Client: The target is a DUF465 domain-containing protein: MNDYINRYQRQYKNALKTYEKLEKVKAEIDFKLKSNPVCSHLHKDLRTVNLDIKITLNEIEHIESHIHQHES

The starting nanobody is: EVQLVESGGGVVQPGGSLRLSCAASGFTFGINNMYWYRQAAGIERELIASIYVLGRTIYVDSVKGRFTISRDNSENTMYLQMNSLRAEDTGLYYCAKAKEENLLFPPRNPEDYYWGQGTLVTVSS

Which site is involved?

Consultant: A mostly helical surface within target residues 1–20 and 57–71, mixing hydrophobic and polar side chains. Numbering is sequential along each chain, with no antibody scheme. The structures and each mutation's effects are computed, not measured.

Client: What's the binding outcome of R56→G in CDR2?

Consultant: No meaningful shift is predicted. Neither version settles into a reliable binding position, so there are no contacts to compare. The start remains the working design.

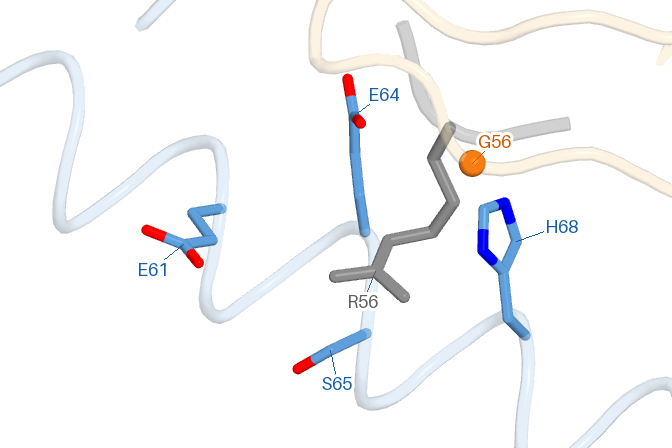
R56→G near target E61, E64, S65 and H68, with the old side chain gray, the new orange and target residues blue. These views use one predicted model apiece and draw its polar contacts as dashes; the text counts only contacts that most of the models share.

Client: Is R56→A favourable or unfavourable?

Consultant: Neither; it looks neutral in the prediction. The nanobody's placement is still uncertain, and R56 stays.

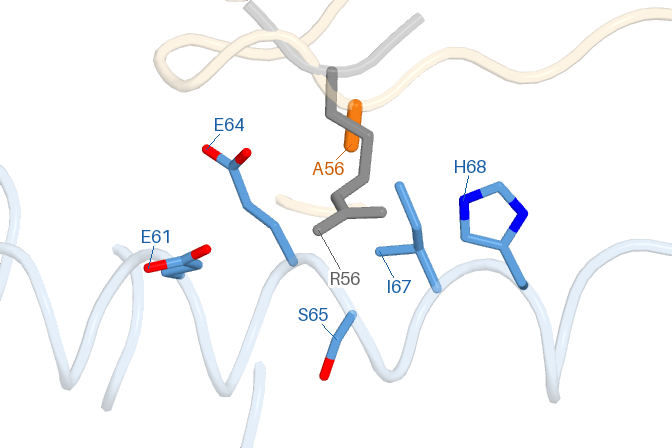
R56→A near target E61, E64, S65, I67 and H68.

Client: Where does N102→S/F105→R in CDR3 stand against the working design?

Consultant: Ahead in predicted binding, so both mutations carry forward. A credible complex appears: S102 makes a backbone hydrogen bond with target Q9 and rests against target K13, while R105 grazes target H70 and E71. Neither mutation can be credited alone.

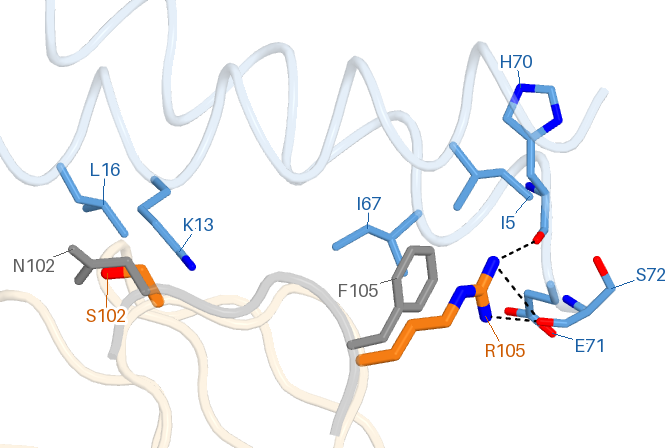
N102→S/F105→R with target residues including K13, H70 and E71.

Client: Is N33→F in CDR1 good or bad news?

Consultant: Very good news for predicted binding, and it joins the working design. Asparagine hydrogen-bonds to target Y12, whereas phenylalanine packs against it. The ring may seat the nanobody better, since CDR2 also gains contacts: Y52 and the T57 backbone engage target H68, and R56 forms a salt bridge with target E61. Binder I31 loses contact with target E20.

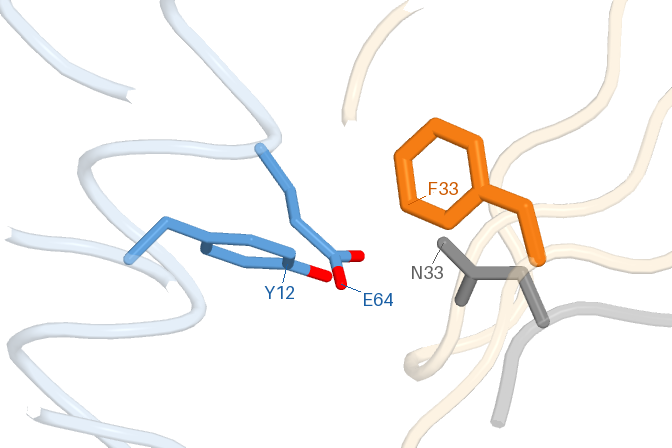
N33→F beside target Y12 and E64.

Client: With R56→A made now, is the binder stronger or weaker?

Consultant: Much weaker, by prediction. Arginine pairs with target E61, hydrogen-bonds to target S65 and lies against target H68; alanine only brushes that histidine. A mutation that looks neutral without a settled interface can be costly once one forms.

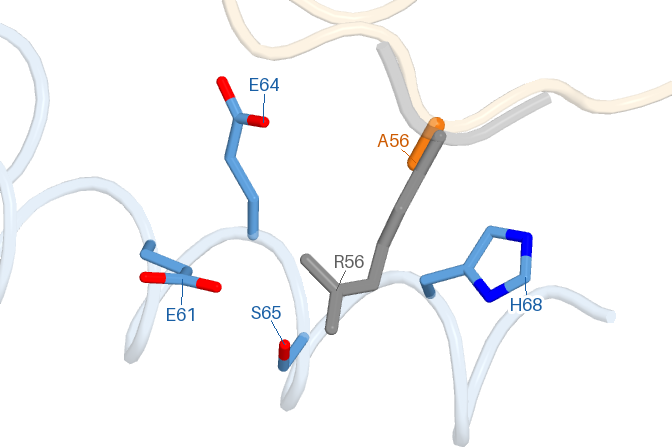
R56→A near target E61, E64, S65 and H68.

Client: What comes of F33→T/V53→N?

Consultant: A large predicted reduction in binding. F33 covers target Y12, while V53 in CDR2 meets target L16 and makes a backbone hydrogen bond with target E64. With both made polar, no reliable complex remains. Lost hydrophobic packing is a likely cause, though their shares are unknown.

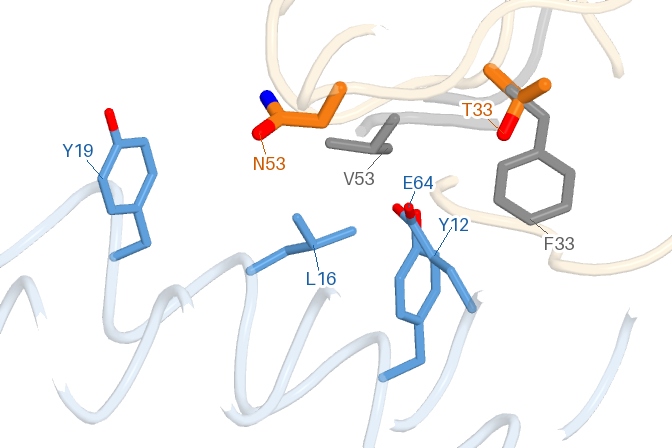
F33→T/V53→N near target Y12, L16, Y19 and E64.

Client: Is S102→G favourable or unfavourable?

Consultant: Favourable in the prediction, and it is kept. Glycine gives up serine's packing against target Y12 and K13 but retains the backbone bond to target Q9. Binder I31 gains packing with target Y19 and E20, and binder R105 with target E71. Removing the side chain may let the loops settle more comfortably.

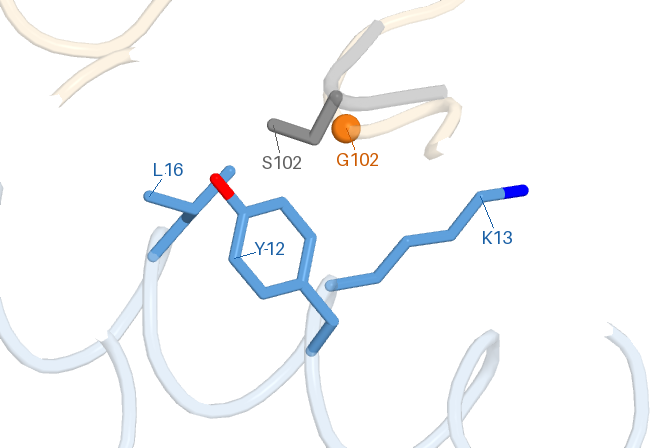
S102→G beside target Y12, K13 and L16.

Client: Where does Y52→G/G102→A stand?

Consultant: Far behind the working design in predicted binding. Y52 lies against target E64 and H68, whereas glycine scarcely reaches the glutamate. A102 keeps the bond to target Q9 and adds contact with target K13, while binder L54 loses its backbone bond to target E64. The missing ring, the added methyl or both could be responsible.

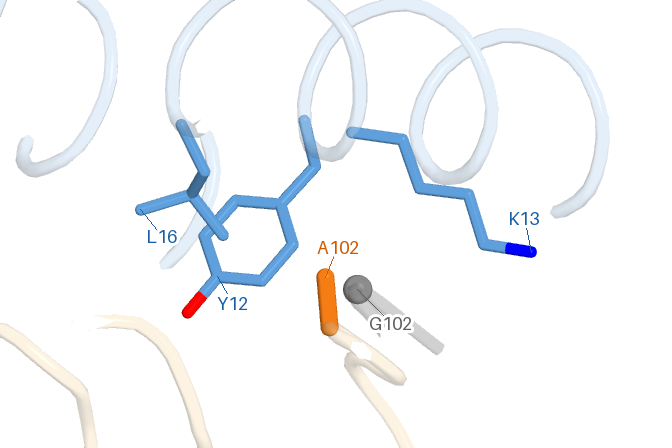
G102→A beside target Y12, K13 and L16.

Client: Is G102→I good or bad news?

Consultant: Very bad news for predicted binding. Isoleucine keeps the backbone bond and adds contacts with target Y12, K13, L16 and K17. However, binder E100 loses its salt bridge to target K13, and binder I31 and L104 lose some packing. Bulk here seems to displace other useful interactions.

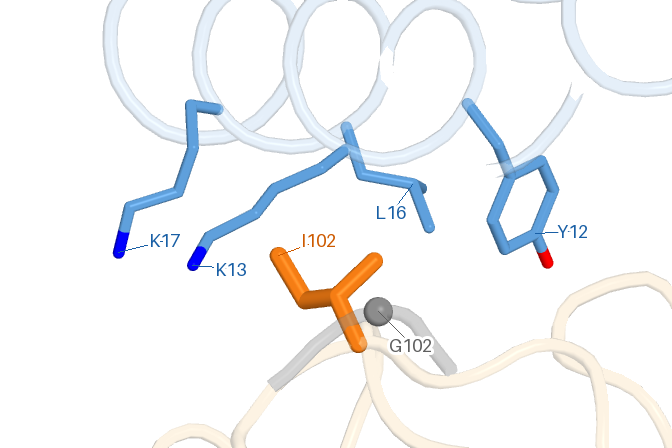
G102→I among target Y12, K13, L16 and K17.

Client: Would L54→F in CDR2 make a stronger or weaker binder?

Consultant: A much weaker one is expected. Leucine fits against target I60, E61 and E64. Phenylalanine keeps these and reaches target L57, but binder T28, V53 and R105 each lose a packing contact. The larger ring may shift the whole nanobody.

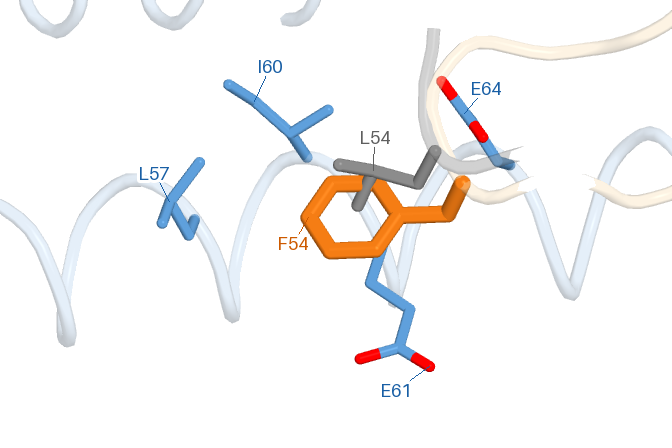
L54→F beside target L57, I60, E61 and E64.

Client: What's the outcome of L104→H/R105→W in CDR3?

Consultant: A large reduction in computed binding. L104 nestles among target Y8, Q9, Y12, I63 and I67; histidine loses Y8 and I63 from that set. Tryptophan lies against target I5 and Q9 but lacks arginine's hydrogen bond to target N2 and salt bridge to target E71. Either mutation could account for the drop.

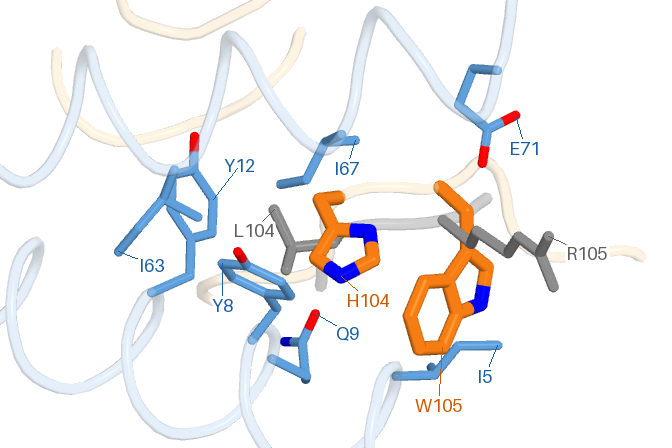
L104→H/R105→W among target I5, Y8, Q9, Y12, I63, I67 and E71.

Client: Is L54→A/R56→A favourable or unfavourable?

Consultant: Strongly unfavourable, as modelled. A54 retains the backbone bond and still touches target I60 and E61. A56 meets target E64 but gives up arginine's links to target E61, S65 and H68. Since R56→A alone is already costly in a settled complex, this says little about A54.

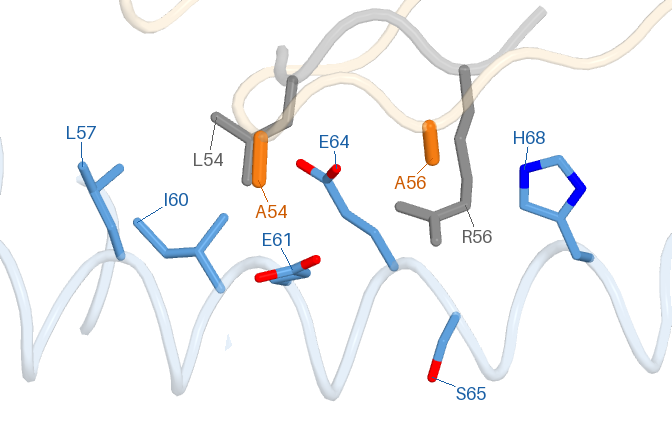
L54→A/R56→A near target L57, I60, E61, E64, S65 and H68.

Client: How does T57→K in CDR2 compare with the working design?

Consultant: Level in predicted binding, so T57 stays. Both residues hydrogen-bond to target H68 through the backbone, which probably explains the tolerance.

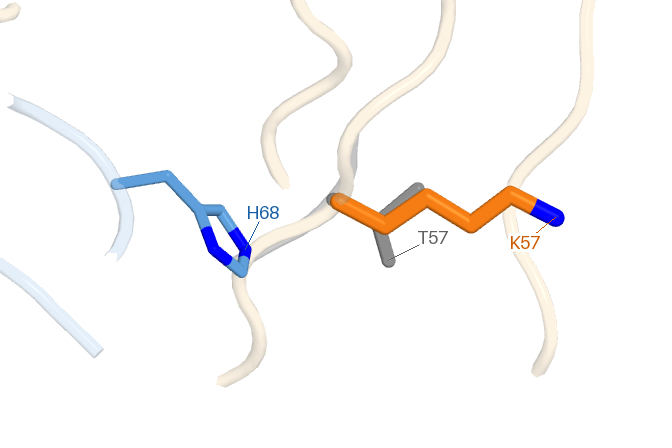
T57→K beside target H68.

Client: Is L54→K good or bad news?

Consultant: Very bad news, according to the prediction. Lysine keeps the backbone bond but trades packing against target E64 for target L57, and binder R56 loses its salt bridge to target E61. Nearby glutamates do not guarantee that a positive charge helps. As with phenylalanine, the longer side chain may disturb the fit.

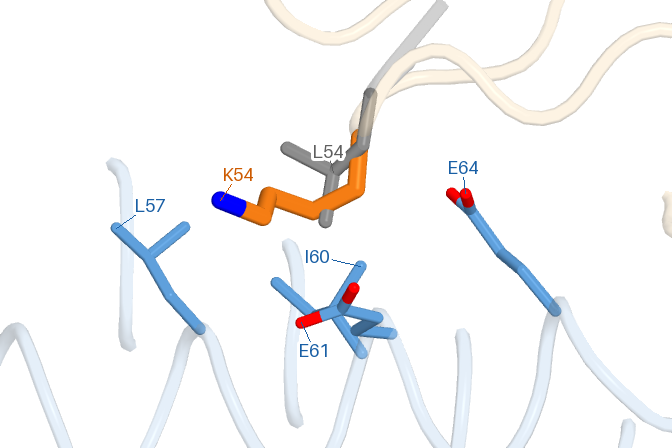
L54→K beside target L57, I60, E61 and E64.

Client: Would R56→N give a stronger or weaker binder?

Consultant: Much weaker, as computed. Asparagine still touches target H68 but loses the bonds to target E61 and S65. Polarity alone apparently cannot replace arginine's reach and charge. Binder E101 also ends up near the like-charged target E20.

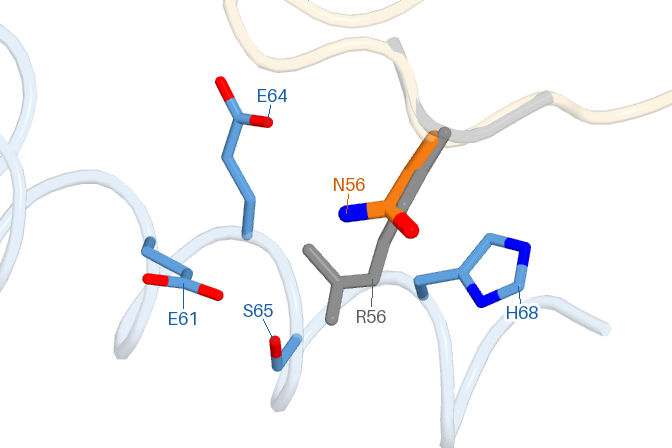
R56→N near target E61, E64, S65 and H68.

Client: What's the binding outcome of E101→Q in CDR3?

Consultant: No meaningful predicted shift, so E101 stays. Either residue only skims target K13, suggesting that this charge matters little. Binder R105 loses packing against target E71 without evident cost.

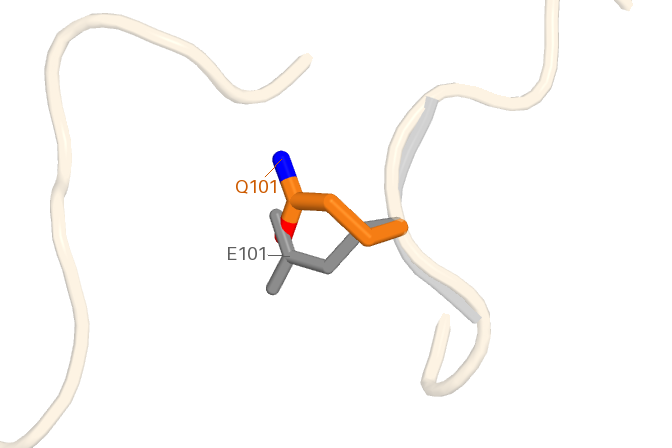
E101→Q, with no target residue close enough to be drawn.

Client: Which design is best overall?

Consultant: The one carrying N33→F/N102→G/F105→R, with a confidently modelled interface and far better predicted binding than the start: EVQLVESGGGVVQPGGSLRLSCAASGFTFGINFMYWYRQAAGIERELIASIYVLGRTIYVDSVKGRFTISRDNSENTMYLQMNSLRAEDTGLYYCAKAKEEGLLRPPRNPEDYYWGQGTLVTVSS

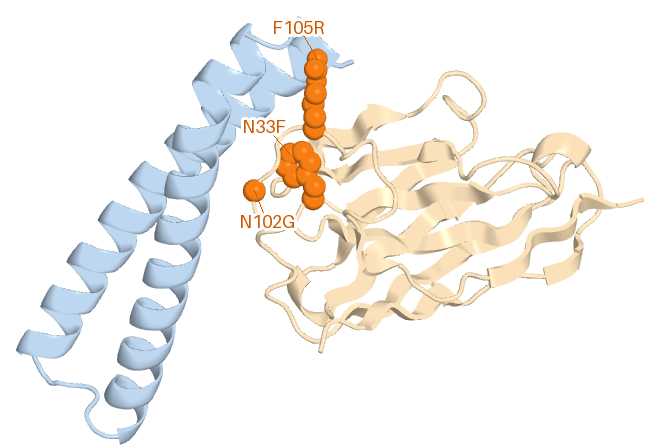
The whole final complex, with the target pale blue, the binder pale orange and side chains that differ from the start as orange spheres.

Client: What does this target want from a binder?

Consultant: The predictions favour a hydrophobic centre: aromatic F33 against target Y12, and leucine at binder position 54 against target I60, E61 and E64. Binder Y52, V53 and L104 add aromatic and aliphatic packing, though their importance is inferred from paired mutations.

Around that centre, they favour complementary charges, most clearly binder R56 with target E61. Binder R105 also pairs with target E71, and binder E100 with target K13. Glycine does best among the residues tried at binder position 102, where the backbone bonds to target Q9, while binder positions 57 and 101 each tolerate the substitution tried.

They disfavour bulk at binder position 102, phenylalanine or lysine at 54, short neutral side chains at 56, and polar replacements at 33 and 53 together.